Target, a peptidoglycan-binding protein from Kribbella (possibly one domain of it): MRITRKAAAAALAITALGSALTVAGPANAATPTAATPNCTKLKSTNLGNGWFLNTPGYDAPAGKSSFGCYLELGDRNTAVLWLQKTIAYCYDDGDIVEDGIYGTLTREKVKAVQRHGGVQPTGIYGPLTRKSMQWRLYNVNTKRYSELCYKVR

Starting design, a 65-residue minibinder: DFKKKMKESLSGLSIIFKEEGEEELLEIGKKSINPEDFKKFLKEAKTKDNKEIKELFKKFFLKKK

The site on the target includes the strand residues Leu47 and Trp51, Tyr89 in a helix, Asp92 in a nearby loop, and loop residues from Gln134 to Arg153. That last stretch mixes the hydrophobic Leu148 and Tyr150 with the charged Arg144, Glu147, Lys151 and Arg153. The binder meets the site with helices 1, 3 and 4 and the loop before helix 4. All structures and binding outcomes here are computed predictions, not assay results.

The first variant combines Glu8→Leu and Lys48→His. In binder helix 1, Glu8 lies against the target's Trp51, hydrogen-bonds to Thr142 and forms a salt bridge with Arg144, while the binder's loop residue Lys48 makes a backbone hydrogen bond to the target's Gln134. Predicted binding is reduced, and the starting design stays. His48 keeps the backbone bond and Leu8 still packs in place, also reaching the target's Asn139, but leucine cannot make either of glutamate's polar interactions, which is the likely cost.

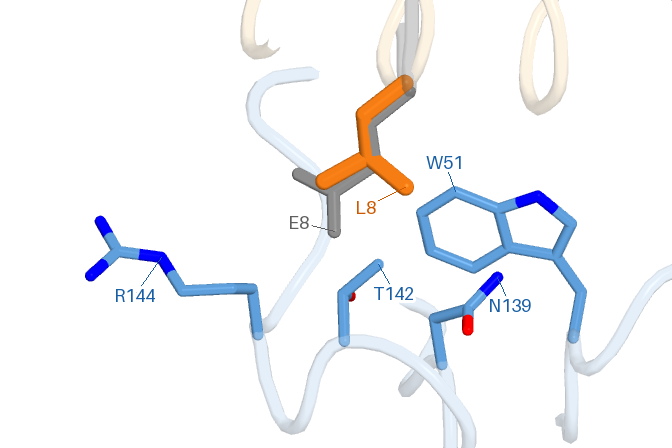
Glu8→Leu beside target Trp51, Asn139, Thr142 and Arg144, with the old side chain gray, the new one orange and the target's residues blue. These views use one predicted model apiece and draw its polar contacts as dashes; the text goes by what most predictions agree on, which may be fewer bonds.

Next, Glu19→Asn is paired with Asn50→Asp. Glu19, in helix 1, only grazes the target's Arg153, and Asn50, in helix 4, rests on the target's Lys151 and hydrogen-bonds to its backbone. The pair is predicted to impair binding severely and is dropped. No reliable pose emerges, so contacts cannot show which substitution is responsible.

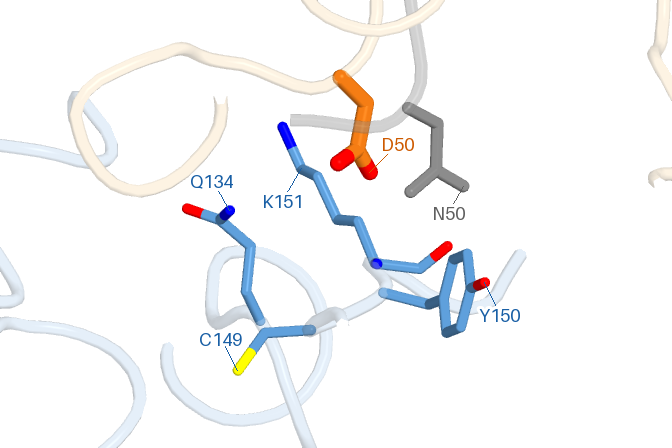
Asn50→Asp laid onto the earlier design's pose, near target Gln134, Tyr150 and Lys151.

Asn50→Asp is then tried with Asp49→Ser, which replaces a loop residue lying against the target's Gln134. This variant comes out ahead in the prediction and becomes the best design so far. Ser49 makes little contact, while Asp50 keeps its hold on Lys151 and adds a salt bridge to the target's Arg153, a plausible source of the gain. The previous failure may therefore reflect the loss of Glu19, or the adjacent negative charges at binder positions 49 and 50.

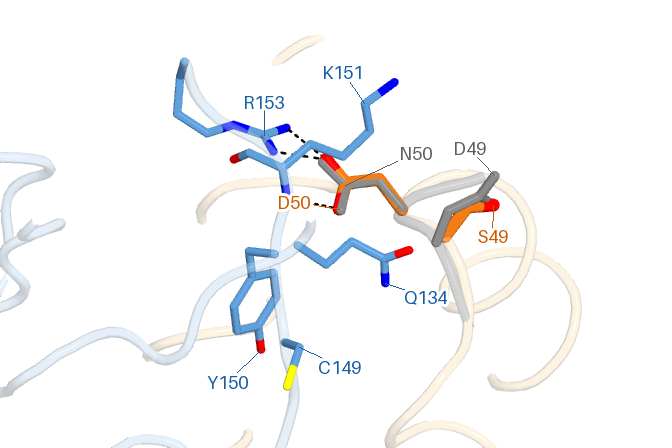
Asn50→Asp and Asp49→Ser with target Gln134, Lys151 and Arg153.

Phe41→Lys, Lys46→Met and Lys48→Phe go in together. In helix 3, Phe41 touches the target's Leu148, and Lys46 lies on the target's Tyr89 and pairs with Asp92; Lys48 has its backbone bond to Gln134. Predicted binding is greatly reduced, and none is kept. There is no dependable pose, though putting a charge beside Leu148 and removing Asp92's partner could both hurt.

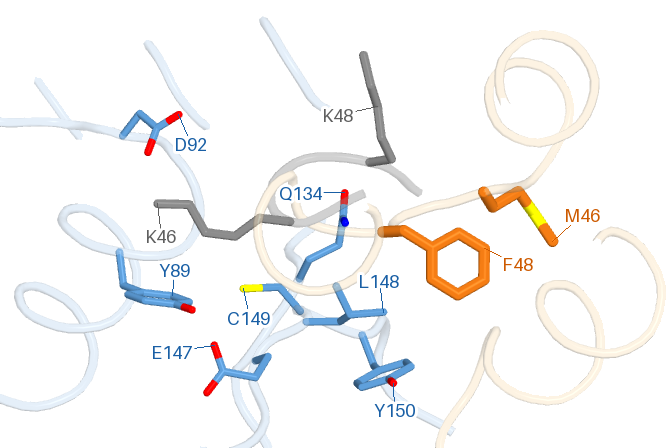
Lys46→Met and Lys48→Phe laid onto the earlier design's pose, near target Tyr89, Asp92 and Gln134.

Another helix 3 variant carries Leu42→Ala and Lys46→Glu. Leu42 sits against the target's Glu147 and Leu148, and Lys46 against Tyr89 and Asp92. It falls far behind in the prediction and is discarded. The binder cannot be placed with confidence, but alanine would cover less of Leu148, and glutamate would probably repel Asp92.

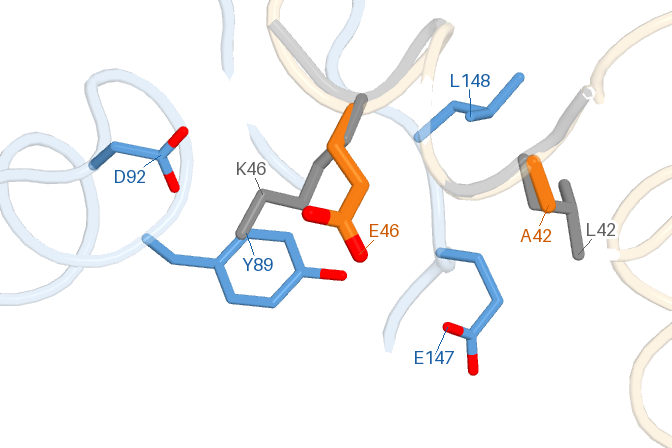
Lys46→Glu and Leu42→Ala laid onto the earlier design's pose, near target Tyr89, Asp92, Glu147 and Leu148.

In helix 1, Lys4→Glu accompanies Leu13→Met. Lys4 is close to the like-charged target residue Arg144, and Leu13 touches the target's Leu148. Predicted binding is essentially unchanged, so neither is adopted. Glu4 finds no steady partner, while Met13 keeps the Leu148 contact and adds a backbone hydrogen bond to the target's Tyr150. Methionine seems an adequate stand-in for leucine here.

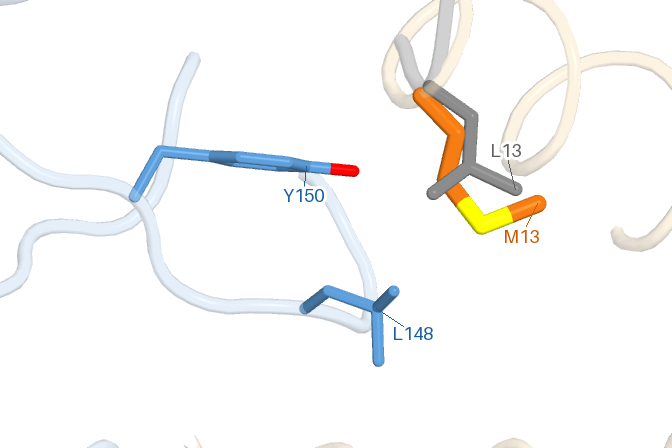
Leu13→Met with target Leu148 and Tyr150.

Leu13→Ala and Ser49→Ala shrink two binder residues, the first in contact with the target's Leu148 and the second just brushing Gln134. Together they are predicted to impair binding heavily and are set aside. With no trustworthy pose the cause is uncertain, but alanine may be too short to reach Leu148 as leucine and methionine do.

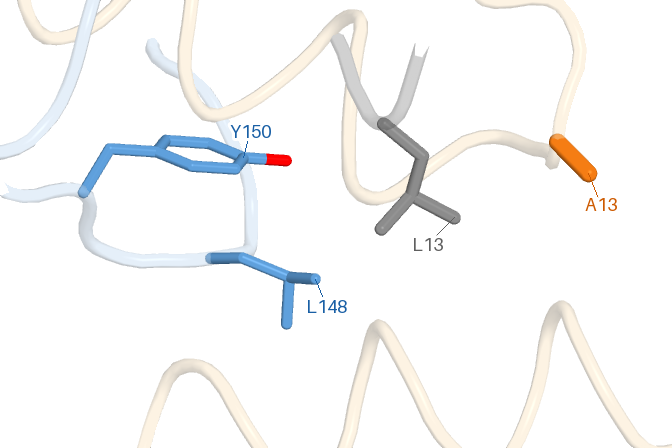
Leu13→Ala laid onto the earlier design's pose, near target Leu148 and Tyr150.

Lys4→Glu returns with Lys46→Arg, changing the lysine near the target's Arg144 and the one on its Tyr89 and Asp92. Predicted binding is improved, and both substitutions are carried forward. Arg46 retains the packing and salt bridge and adds a hydrogen bond to the Tyr89 backbone. Glu4 again has no steady contact, so the likelier contributor is arginine, whose guanidinium group can serve several acceptors at once.

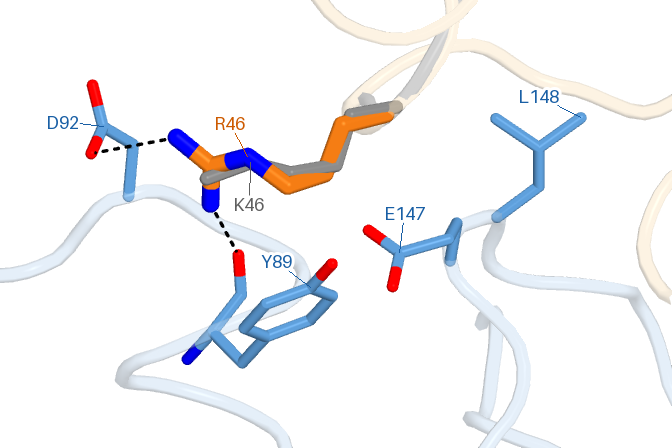
Lys46→Arg with target Tyr89 and Asp92.

Glu19→Asp and Asp50→Gln alter two binder residues that both now form salt bridges with the target's Arg153; Asp50 also holds Lys151. The variant comes out far behind in the prediction and is not kept. It yields no reliable pose, but glutamine lacks the charge, and its extra length may disturb the bond to the Lys151 backbone.

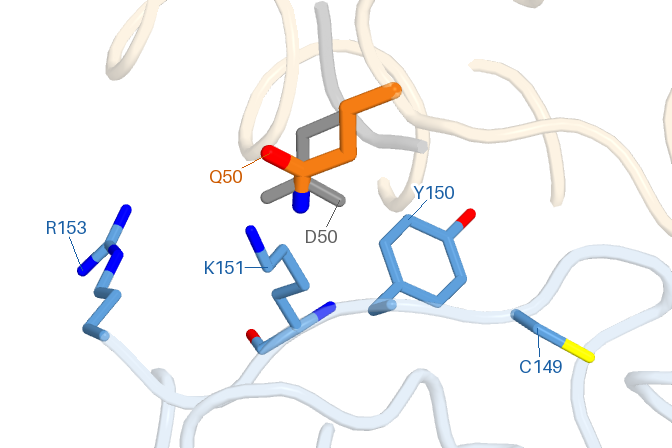
Asp50→Gln with target Tyr150, Lys151 and Arg153.

Glu19→Asp is next combined with Arg46→Val, changing the partners of the target's Arg153 and of its Tyr89 and Asp92, respectively. Predicted binding drops sharply, and the best design so far stands. Asp19 still reaches Arg153, whereas Val46 merely touches Tyr89, without the hydrogen bond or salt bridge. Those losses are the more likely explanation.

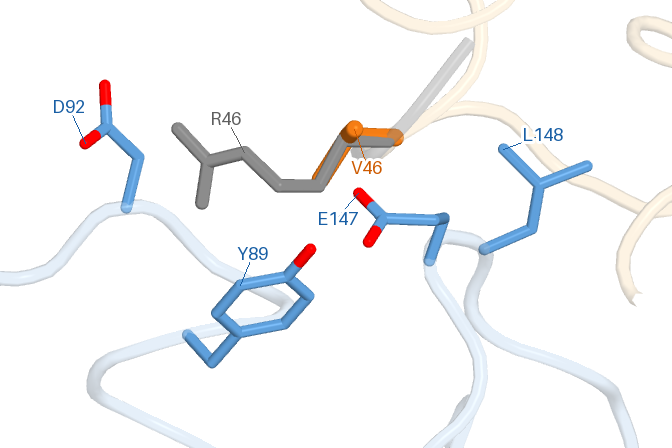
Arg46→Val with target Tyr89 and Asp92.

The following variant has Glu8→Asp and Leu42→Gln. Glu8 engages the target's Trp51, Thr142 and Arg144, and Leu42 its Glu147 and Leu148. The combination is predicted to impair binding greatly and is rejected. Asp8 loses Thr142 but keeps the other two, and the binder's Glu4 now also pairs with Arg144. Gln42 touches only Glu147, suggesting that lost hydrophobic cover on Leu148 matters.

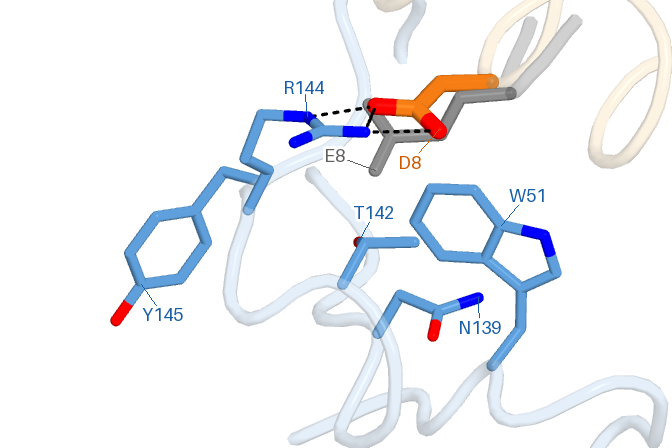
Glu8→Asp with target Trp51, Thr142 and Arg144.

Lys48→Thr and Asp50→Gln replace the loop residue bonded to the target's Gln134 and the helix 4 residue that holds its Lys151 and Arg153. Predicted binding is much reduced, and both are dropped. No pose is dependable enough to explain this, though a second collapse with Gln50 casts suspicion on it.

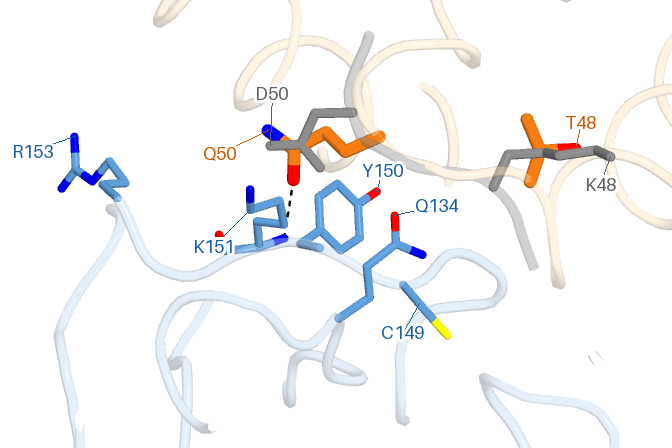
Asp50→Gln and Lys48→Thr with target Gln134, Lys151 and Arg153.

Glu8→Asp, at the target's Trp51, Thr142 and Arg144, is also tried with Ser49→Asn, where serine scarcely reaches the target's Gln134. Here predicted binding is improved, giving a new best design so far. Asn49 settles against Gln134, and Asp8 and Glu4 both form salt bridges with Arg144, although the binder's Lys5 loses its bridge to the target's Glu147. Either substitution could supply the gain. Since Asp8 behaves much as before, its earlier failure points to Gln42.

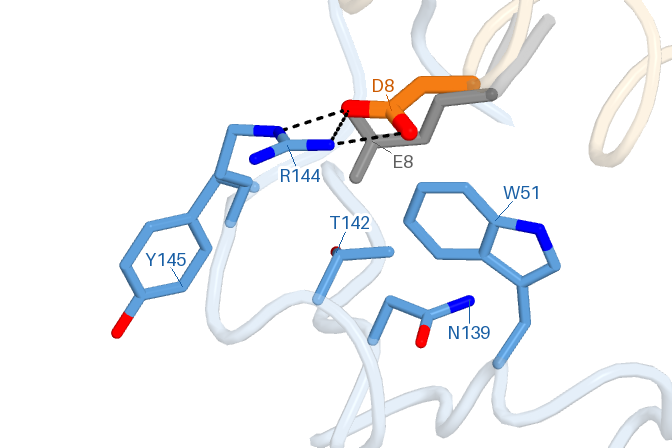
Glu8→Asp with target Trp51, Thr142 and Arg144.

Phe38→Met, Arg46→Lys and Asp50→Asn come together. Phe38, in helix 3, has no steady target contact, Arg46 grips the target's Tyr89 and Asp92, and Asp50 its Lys151 and Arg153. The variant lands far behind in the prediction and is discarded. Met38 stays clear of the target, Lys46 only lies on Tyr89, and Asn50 holds just Lys151. With the binder's Glu19 also losing its bridge to Arg153, the missing charge pairs are the probable cause.

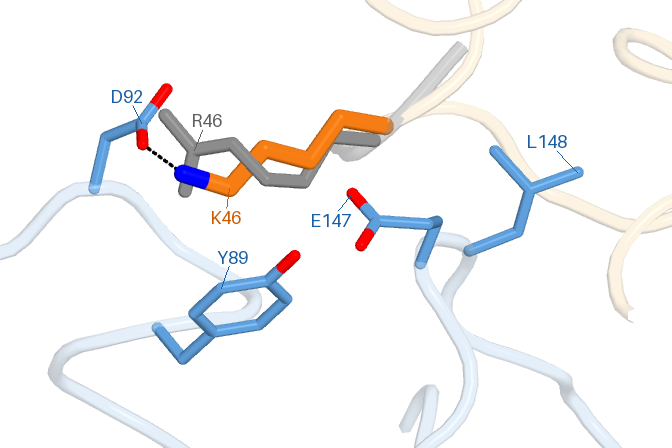
Arg46→Lys with target Tyr89 and Asp92.

Asp50→Asn, again at the target's Lys151 and Arg153, is then paired with Lys65→Asn at the binder's C-terminus, which has no steady target contact. They are predicted to impair binding severely, and neither is retained. Asn65 also finds no partner, while Asn50 keeps Lys151 but gives up the Arg153 salt bridge, which appears important in this design.

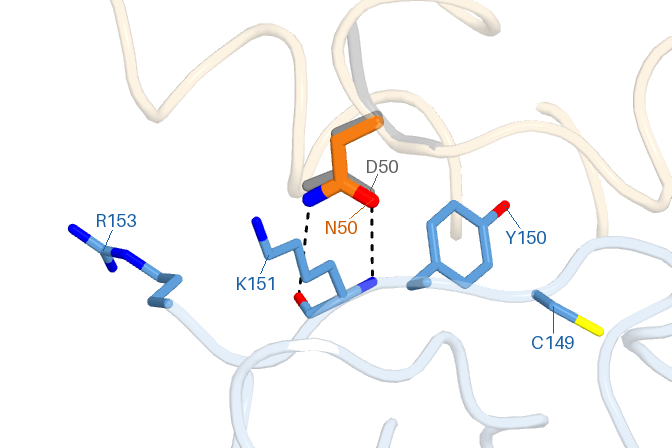
Asp50→Asn with target Lys151 and Arg153.

Gly12→Val joins Phe38→Met and Asp50→Asn. Gly12, in helix 1, hardly reaches the target's Trp51 and Tyr150, Phe38 has no lasting contact, and Asp50 engages the target's Lys151 and Arg153. Predicted binding is improved, and all three are carried forward. Val12 nestles among the target's Trp51, Leu137 and Leu148. Met38 remains out of contact, Asn50 lies on the target's Tyr150 and Lys151 without the salt bridge, and the binder's Glu19 gains a hydrogen bond to Tyr150. Because the other two substitutions have appeared only in failed variants, valine filling a hydrophobic gap is the likeliest source of the gain.

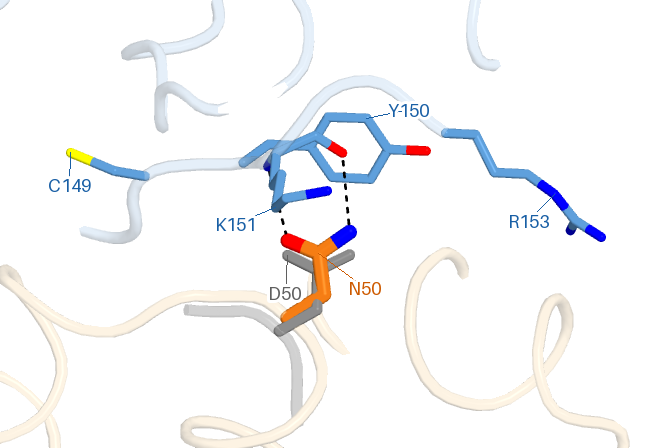
Asp50→Asn with target Tyr150, Lys151 and Arg153.

Met6→Ile in helix 1 and Lys54→Ile in helix 4 replace residues with no steady target contact. Predicted binding stays about level, so neither is adopted. Neither isoleucine engages the target, which probably explains the lack of effect.

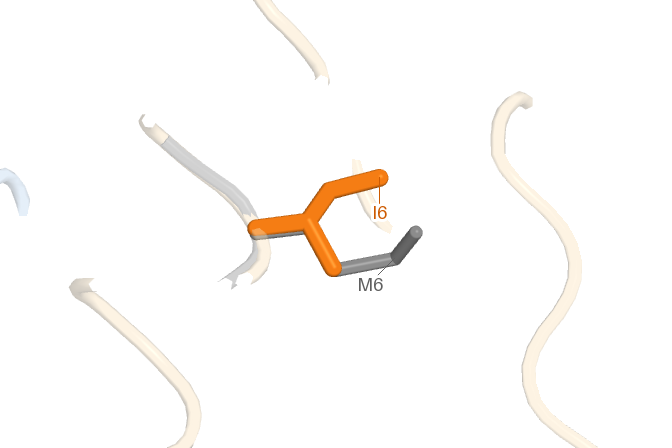
Met6→Ile, with no target residue close enough to be drawn.

The best design overall carries Lys4→Glu, Glu8→Asp, Gly12→Val, Phe38→Met, Lys46→Arg and Asp49→Asn, with position 50 back at its original asparagine. It is predicted to bind far better than the starting design, with a confidently modelled interface.

Final design: DFKEKMKDSLSVLSIIFKEEGEEELLEIGKKSINPEDMKKFLKEARTKNNKEIKELFKKFFLKKK

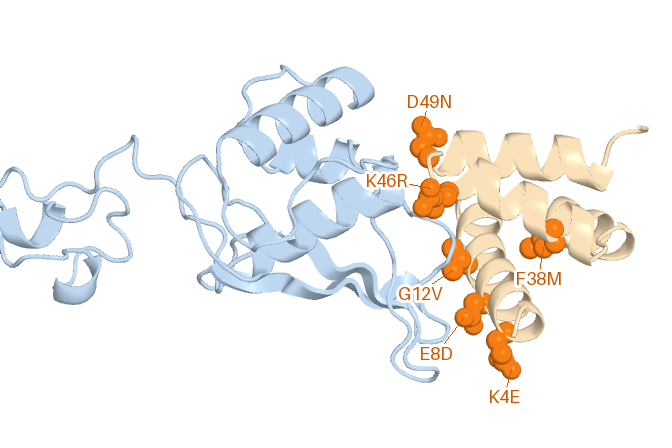
The whole final complex, with the target pale blue, the binder pale orange and side chains that differ from the start as orange spheres.

The predictions favor a hydrophobic center on this target: binder Val12 against the target's Trp51, Leu137 and Leu148, binder Leu13, Leu42 and Ile53 around Leu148, and binder Ile15 and Ile16 on the target's Leu47, Trp51 and Tyr150. At the edges they favor complementary charges, with acidic residues at binder positions 4 and 8 facing the target's Arg144, and arginine at 46 for its Tyr89 and Asp92. Glutamate at binder position 19 suits the target's Tyr150 and Arg153, and asparagine at 49 suits Gln134. Position 50 does best with a short polar side chain that bonds to the target's Lys151 backbone, either aspartate or, in the Val12 design, asparagine. The predictions argue against alanine at binder position 13, small or polar residues at 42, neutral or acidic ones at 46, leucine at 8 and glutamine at 50, though each was tried only alongside other substitutions.